Edits to a nanobody modelled against a ClpX-type ZB domain-containing protein

The target was a ClpX-type ZB domain-containing protein from Acidobacteriota, possibly a single domain of it: MAGQSAEPTPAFHSKVPAGPLPATLDPAQFDNPIVQNAYAKAAKVKKVLYQQPCYCHCDRGFGHGSLLDCFAGKHGSVCDVCIKEAFYSYEQTKKKKTAAQIRTGIVNGEWQKVDVSKYETYPPQP

The starting nanobody, numbered sequentially rather than by an antibody scheme, was: QVQLQESGGGLVQPGGSLRLSCAASGSDSSAAAFGWYRQTPGNQRELVATIGRGGLTYYADSLKGRFTISRENAENTVYLQMNSLKPEDTAIYYCKYITLGYYDELDDYWGQGTQVTVSS

A model of the two together, with the target as the first chain:
């Protein structure tokens, strides 16, 4: 087996809450197109992101409860991991994967394979 | 208090190279991101390149292949290697430094700017 993690899976929620989810930040406040796309995509899949861990470990550093919190604040704008996980979550949601299936992929590191160059133009072109 | 020390600008002939550097001092531990911007007279400051905490880079389309952004985390320093310089690259280049502050807040810091002039 590849090496074992010394730490548990970062924080996530296994179910969406009964109440409203926090808002993600407006992409317009950022000037980097990759970041703008990440926030725009995060806004489209908030329920999915609420159920995902973030391997930047912001749960320990900033008390985040899930990947969604990275995009309710500015942390996602400077963090490569947050950005790639948001794109992964968006792409898998478009493929009709469930939040649990997406989480399995994130835990297995599949987010690392996301091609960020696809997101270098904002607004996105067809 | 954070201070940015930019260097490396100057006069260069077309086709030449320059390496800009920007060292941040007085900062806490959480270097988040750097960017390079440039501005010509009468125009808005435009993004040239950014580099995130983990090294993820972005370059403006017109600059791809000619410029390389890099960072040295131990020295809290960002670099912009500029190759194959053209007269249209003439501008004041500004370093932007972004830190993670209290309560997941970001703070933006700007350098004073360094002039790059590409002229025969």
């Amino acid at each position: 087996m590849a090496g074992q993690s010394a730490e548990p899976t970062p924080a996530f929620h296994s179910k969406v809450p009964a109440g409203p989810l926090p808002a993600t930040l407006d992409p317009a406040q950022f000037d980097n197109p990759i970041v703008q796309n990440a926030y725009a995509k995060a806004a489209k899949v908030k329920k999915v992101l609420y159920q995902q861990p973030c391997y930047c470990h912001c749960d320990r550093g900033f008390g985040h409860g899930s990947l969604l919190d990275c995009f309710a604040g500015k942390h996602g704008s400077v963090c490569d991991v947050c950005i790639k996980e948001a794109f992964y979550s968006y792409e898998q949601t478009k493929k009709k994967k469930t939040a649990a299936q997406i989480r399995t992929g994130i835990v297995n590191g599949e987010w690392q394979k996301v091609d960020v160059s696809k997101y270098e133009t904002y607004p996105p072109q067809p | 208090q954070v201070q940015l020390q930019e260097s490396g600008g100057g006069l260069v002939q077309p086709g030449g190279s320059l390496r800009l550097s920007c060292a941040a001092s007085g900062s806490d531990s959480s270097a988040a991101a750097f960017g390079w911007y440039r501005q010509t007279p009468g125009n808005q400051r435009e993004l040239v390149a950014t580099i995130g905490r983990g090294g993820l880079t972005y370059y403006a389309d017109s600059l791809k292949g000619r410029f390389t952004i890099s960072r040295e985390n131990a020295e809290n320093t960002v670099y912009l290697q500029m190759n194959s310089l053209k007269p249209e690259d003439t501008a004041i280049y500004y370093c932007k430094y972004i830190t993670l502050g209290y309560y997941d807040e970001l703070d933006d810091y700007w350098g004073q700017g360094t002039q790059v002039t590409v002229s025969s």

All structures and binding outcomes described here were computed, and none was measured.

Round 1 applied L56R+L106I to the starting design, which served as the template (the best design so far). In CDR2, Leu56 made a backbone hydrogen bond to target Asp80 and packed against Asp80, Ile83 and Val116, while CDR3 Leu106 lay against target Lys74 and Val78. Carrying these edits, the binder was predicted to be severely impaired relative to the template. No reliable pose emerged. Charged arginine may have suited the largely hydrophobic patch poorly, although the edits were not separated.

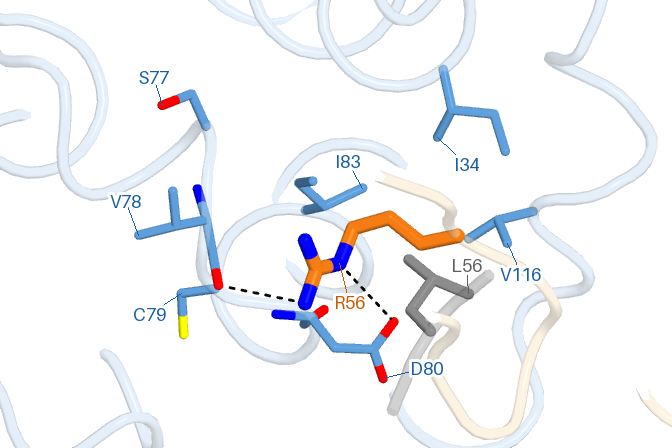
L56R near target Asp80, Ile83 and Val116, with the old side chain gray, the new one orange and target residues blue. These views use one predicted model apiece and draw its polar contacts as dashes; the text counts only contacts that most of the models share.

Round 2 tested A32P+T50S+Y58S. CDR1 Ala32 touched target Val78. In CDR2, Thr50 hydrogen-bonded to target Asn32, and Tyr58 rested on target Asn32, Pro33, Ile34 and Glu120. With these edits in place, the binder was predicted to underperform the template by a wide margin. Its placement was uncertain. Serine cannot cover the surface that an aromatic ring does, which offered one possible explanation.

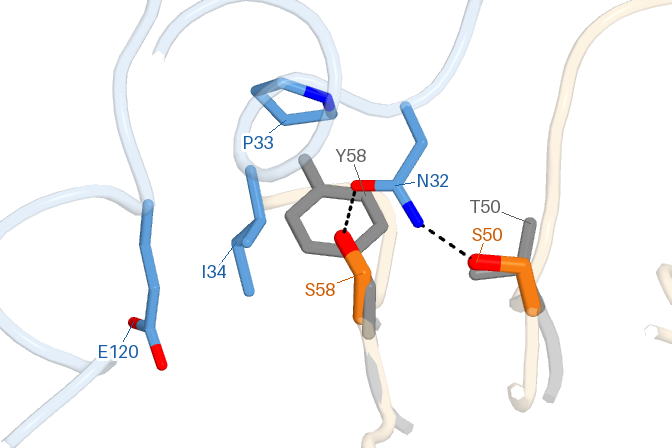
Y58S and T50S beside target Asn32, Pro33, Ile34 and Glu120.

Round 3 combined R53K+Y58D, replacing CDR2 Arg53, which only grazed target Val78 and Asp80, and the ring of Tyr58. After these edits, the binder was expected to bind far more loosely, and no dependable complex was obtained. Lysine preserved the charge at 53, so suspicion fell on the aspartate, a short acid facing target Pro33, Ile34 and the like-charged Glu120.

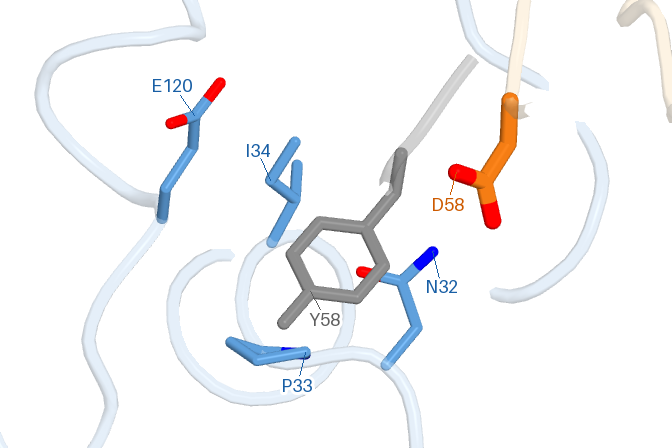
Y58D beside target Asn32, Pro33, Ile34 and Glu120.

Round 4 introduced R53Q+L56Q+Y58I, altering the peripheral Arg53 and both CDR2 residues that lay on hydrophobic target surface, Leu56 and Tyr58. The set was a major setback for predicted binding and gave no trustworthy pose. Glutamine made position 56 polar, and isoleucine lacked tyrosine's flat face; either could have contributed.

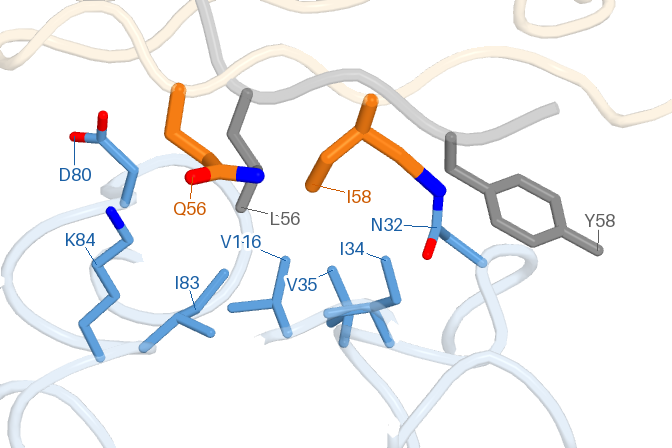
Y58I and L56Q near target Asn32, Ile34, Asp80, Ile83 and Val116.

Round 5 paired R53Y+Y58G, again changing the lightly engaged Arg53 and the tyrosine over target Pro33 and Ile34. Carrying this pair, the binder was greatly impaired in modelled binding and could not be placed with confidence. A ring at 53 evidently did not make up for removing the side chain at 58.

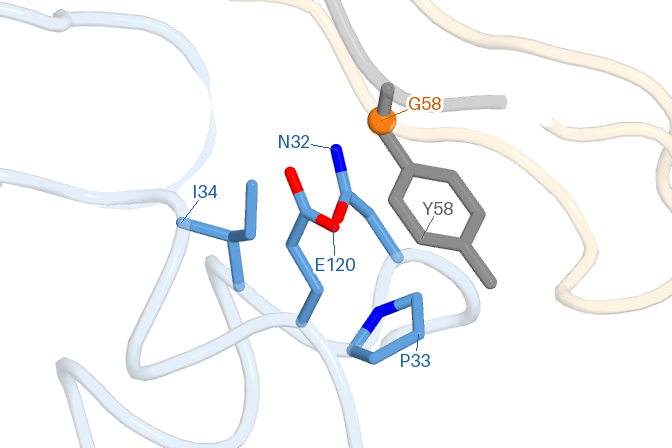
Y58G beside target Asn32, Pro33, Ile34 and Glu120.

Round 6 tested T50L+I98V. Thr50 supplied a hydrogen bond to target Asn32, and CDR3 Ile98 packed against target Val78. With both in place, the binder was predicted to underperform the template. Leu50 touched Asn32 without bonding to it, and Val98 scarcely reached Val78. Binder Leu100 gained target His75, but framework Tyr37 and Leu47 lost their packing on target Asp31 and Asn32, respectively. A nonpolar side chain at 50 may have unsettled this polar corner.

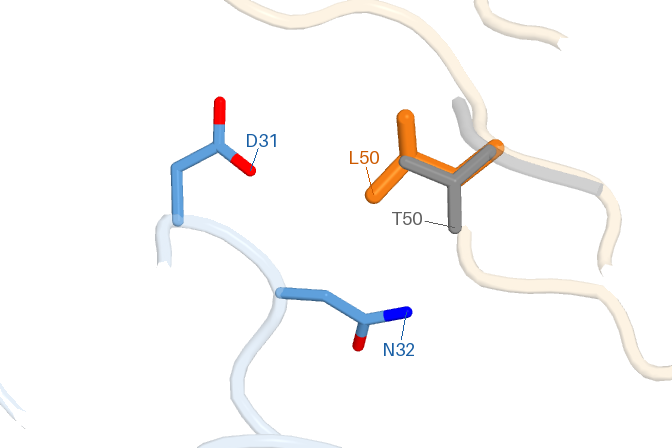
T50L beside target Asp31 and Asn32.

Round 7 applied G52R+G54Y+L56N within CDR2. Gly52 lay at the fringe of target Val78 and Asp80, Gly54 bonded to Asp80 through its backbone, and Leu56 reached target Ile83 and Val116. After these edits, the binder was expected to bind much more weakly. The model found no convincing pose, leaving the cause open, although asparagine was probably a poor substitute for leucine's hydrocarbon surface.

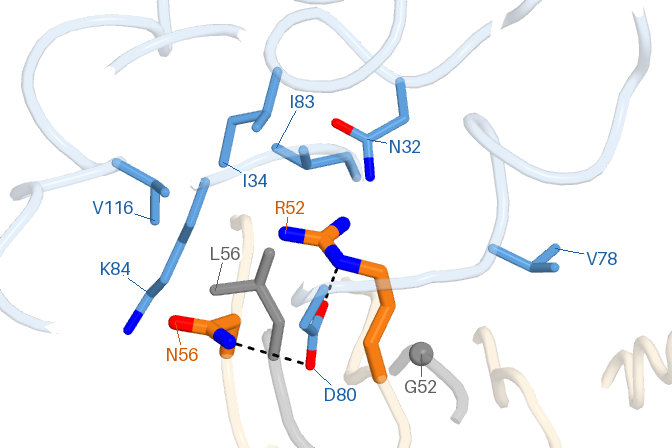
L56N and G52R near target Val78, Asp80, Ile83 and Val116.

Round 8 examined G52Y+L56H, replacing the glycine that skirted target Val78 and Asp80 and the leucine on Ile83 and Val116. Introduced together, they were a large setback for predicted binding. Tyr52 packed on target Val78, Asp80 and Ile83 and hydrogen-bonded to target Asn32, while Thr50 lost its own bond to that residue. His56 kept Asp80 and Val116 but gave up Ile83, and binder Leu100 gained target His75. A ring could therefore fit at 52; the penalty may have come from its hydroxyl competing with Thr50, or from the more polar residue at 56.

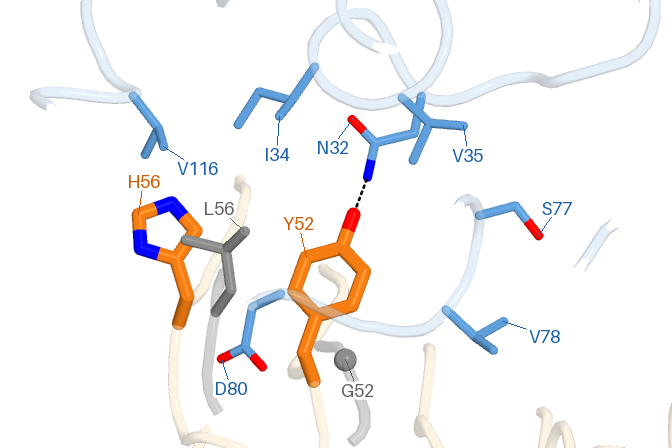
G52Y and L56H near target Asn32, Val78, Asp80 and Val116.

Round 9 combined G55V+Y58R. The backbone of CDR2 Gly55 bonded to target Asp80, and Tyr58 covered target Asn32 to Ile34. Carrying these edits, the binder was predicted to be heavily impaired, with no credible pose. Valine may have strained the loop, and arginine apparently offered no rescue for the lost ring despite the nearby target Glu120.

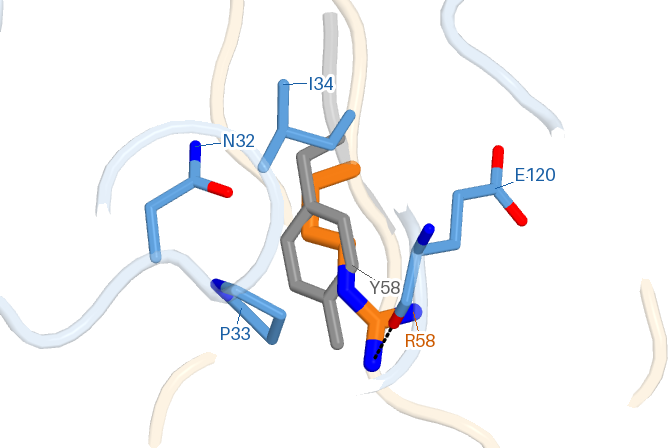
Y58R beside target Asn32, Pro33, Ile34 and Glu120.

Round 10 tested G54T+L100I. Gly54 held target Asp80 by its backbone alone, and CDR3 Leu100 touched target Phe62. With this pair in place, the binder was predicted to outperform the template, and it became the new template. Thr54 retained the backbone bond and added a side-chain hydrogen bond and packing to Asp80. Ile100 contacted target Phe62, His75 and Val78, while Tyr58 lost target Glu120. Both edits enlarged the contact, so neither could be credited alone.

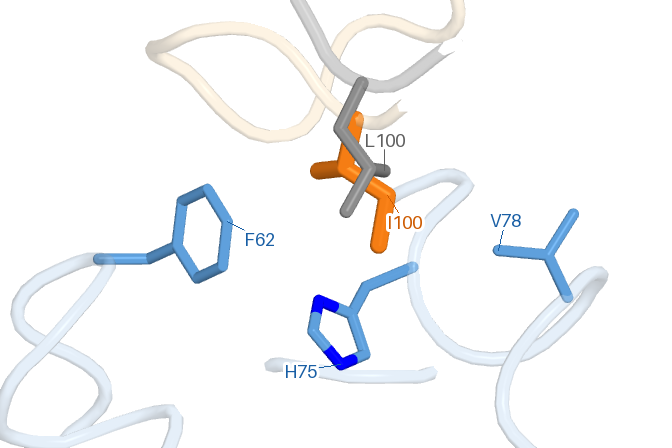
L100I beside target Phe62, His75 and Val78.

Round 11 introduced Y58Q+L106Q, replacing the ring on target Asn32, Pro33 and Ile34 and the leucine on target Lys74 and Val78. After these edits, the binder was expected to bind far more loosely. Its pose shifted: Gln58 kept only Asn32, and Gln106 had no lasting contact. CDR2 picked up contacts with target Ile34, Asp80 and Lys84, but Ala33 left target Val78 and the framework's hold on target Asp31 weakened. Two polar amides probably could not replace two hydrophobic anchors.

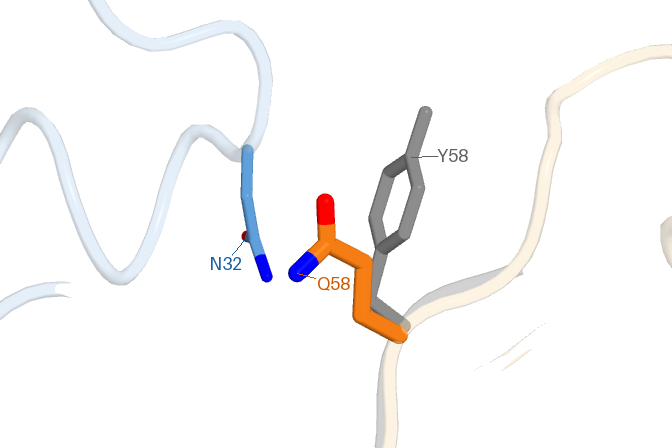
Y58Q beside target Asn32, with the old binder superposed on the new pose.

Round 12 applied G52D+Y58G+L106I. Gly52 only brushed target Asp80, whereas Tyr58 and Leu106 held the patches just described. The combination was a severe setback for modelled binding and yielded no reliable pose. Besides deleting the ring at 58, it put an acid next to Asp80, where repulsion was plausible.

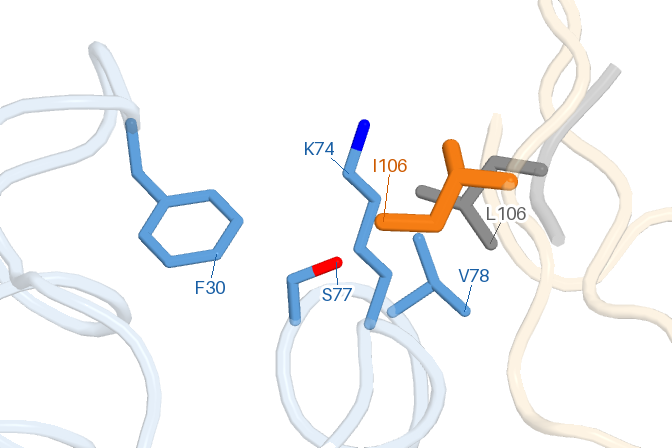
L106I near target Lys74, Ser77 and Val78, with the variant superposed on the earlier design's pose.

Round 13 examined T50H+G101V+D104L. Thr50 bonded to target Asn32. In CDR3, Gly101 grazed target Phe62, and Asp104 packed on target Phe62, His64 and His75 while hydrogen-bonding to His64. Carrying these edits, the binder was impaired in predicted binding relative to the template. His50 preserved the bond to Asn32, but neither Val101 nor Leu104 engaged the target steadily, and Leu47 lost target Asp31. New backbone bonds from Arg53 to target Val78 and Asp80 seemingly did not offset the loosening of CDR3.

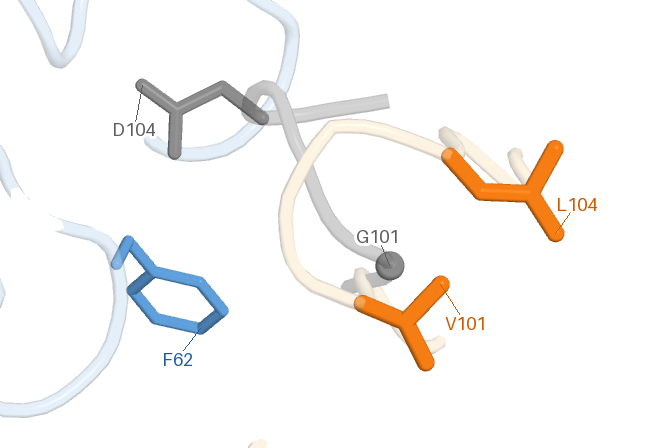
D104L and G101V near target Phe62, with the old binder superposed on the new pose.

Round 14 paired A32N+E105S. Ala32 packed on target Val78, and CDR3 Glu105 had no persistent contact. With these edits in place, the binder was predicted to outperform the template and replaced it. The binder's new Asn32 hardly touched Val78, and Ser105 stayed clear of the target. Tyr58 regained target Glu120 and Ile100 reached target Lys74, but Leu47 lost target Asp31, and Asp104 lost its bond to target His64 and its packing on His75. The contacts did not explain the gain.

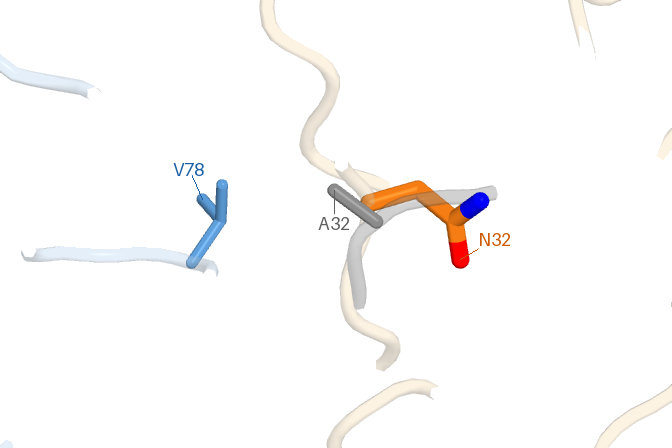
A32N beside target Val78.

Round 15 tested I98A+L106I. Ile98 lay on target Val78, and Leu106 now packed only on target Lys74. After these edits, the binder was expected to bind about as before, and the template was retained. Ala98 made little contact, but Ile106 touched both Lys74 and Val78. Asp104 gained packing on target Phe62 and bonds to His64 and His75, while Ile100 lost Lys74. Gains and losses may have cancelled, and the tolerance of Ile106 suggested that its partner edits drove the declines in rounds 1 and 12.

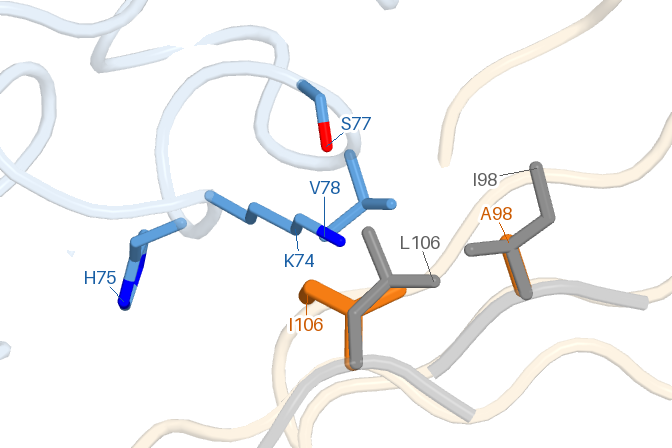
L106I and I98A beside target Lys74, His75, Ser77 and Val78.

Round 16 combined G52F+I100L+L106V. Gly52 barely reached target Asp80, Ile100 contacted target Phe62, Lys74, His75 and Val78, and Leu106 rested on Lys74. Introduced into this binder, the set was an improvement for predicted binding and was carried forward. Phe52 packed against target Val78, Cys79, Asp80 and Ile83, Leu100 kept all but Lys74, and Val106 spanned Lys74 and Val78. Binder Asn32 settled on Val78 as Ala33 left it, and Asp104 recovered target Phe62 and its bond to His64. Phenylalanine plausibly filled vacant space without a hydroxyl to compete with Thr50, although its effect was not isolated.

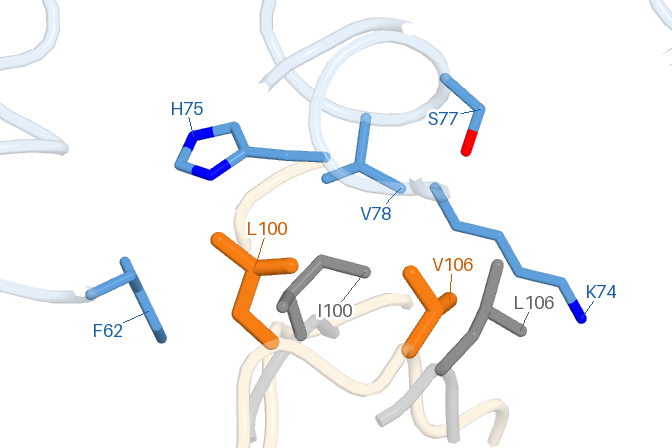
I100L and L106V beside target Phe62, Lys74, His75 and Val78.

Round 17 applied T54L+Y102E+Y103D. Thr54 bonded to target Asp80 through both backbone and side chain, and neither CDR3 tyrosine made steady contact. Carrying these edits, the binder was essentially unchanged in predicted binding, so the template stood. Leu54 kept the backbone bond and packing, Glu102 remained free, and Asp103 grazed target Phe62. Binder Asn32 exchanged packing on target Val78 for a backbone bond, Arg53 gained a backbone bond to Asp80, and Phe52 reached target Val35. The threonine hydroxyl thus appeared dispensable, or its loss was compensated.

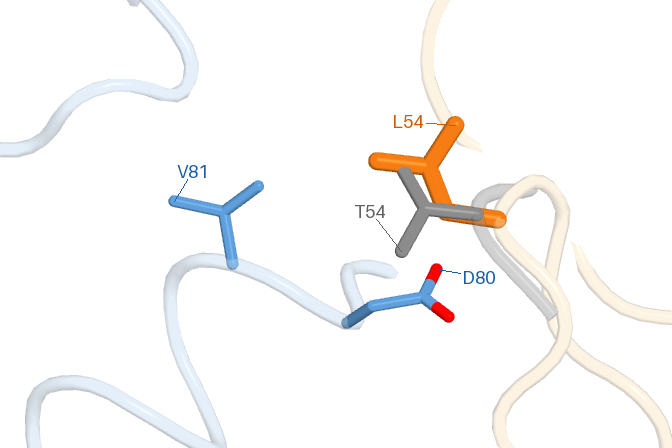
T54L beside target Asp80 and Val81.

The best design overall came from round 16 and carried A32N+G52F+G54T+E105S+L106V, position 100 having returned to leucine. It had a confidently modelled interface and was predicted to bind far better than the starting design: QVQLQESGGGLVQPGGSLRLSCAASGSDSSANAFGWYRQTPGNQRELVATIFRTGLTYYADSLKGRFTISRENAENTVYLQMNSLKPEDTAIYYCKYITLGYYDSVDDYWGQGTQVTVSS

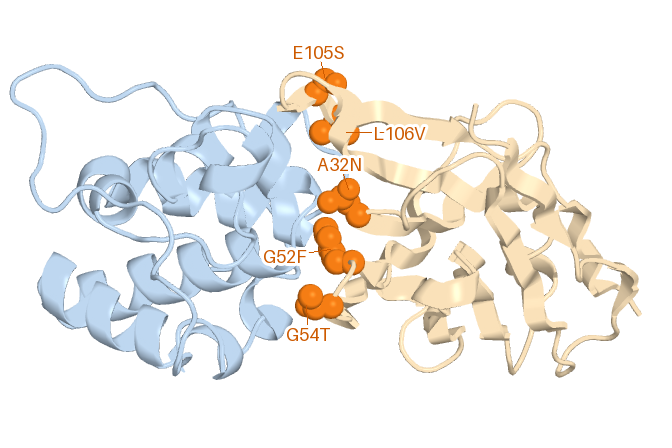
The final complex, with the target pale blue, the binder pale orange and side chains that differ from the start as orange spheres.

Overall, the predictions favored hydrophobic coverage around target Val78 and Ile83, with Phe52 and Leu56 in CDR2, leucine or isoleucine at 100, and an aliphatic residue at 106. They also favored keeping Tyr58 over target Asn32, Pro33 and Ile34. The accompanying polar contacts were backbone bonds from binder positions 54 to 56 to target Asp80, Thr50 to target Asn32, and Asp104 to target His64 and His75, together with framework Tyr37 to target Asp31 and Lys64 to target Glu120. Position 54 accepted threonine or leucine, and positions 98, 102, 103 and 105 tolerated change.

The predictions argued against replacing Tyr58 with the nonaromatic residues tried, putting polar or charged residues at 56, and placing a charge or tyrosine at 52, since every such variant fared far worse. Leucine at 50 or 104 and glutamine at 106 also appeared only in designs with weaker predicted binding. Because edits always came in combination, these preferences remained inferences.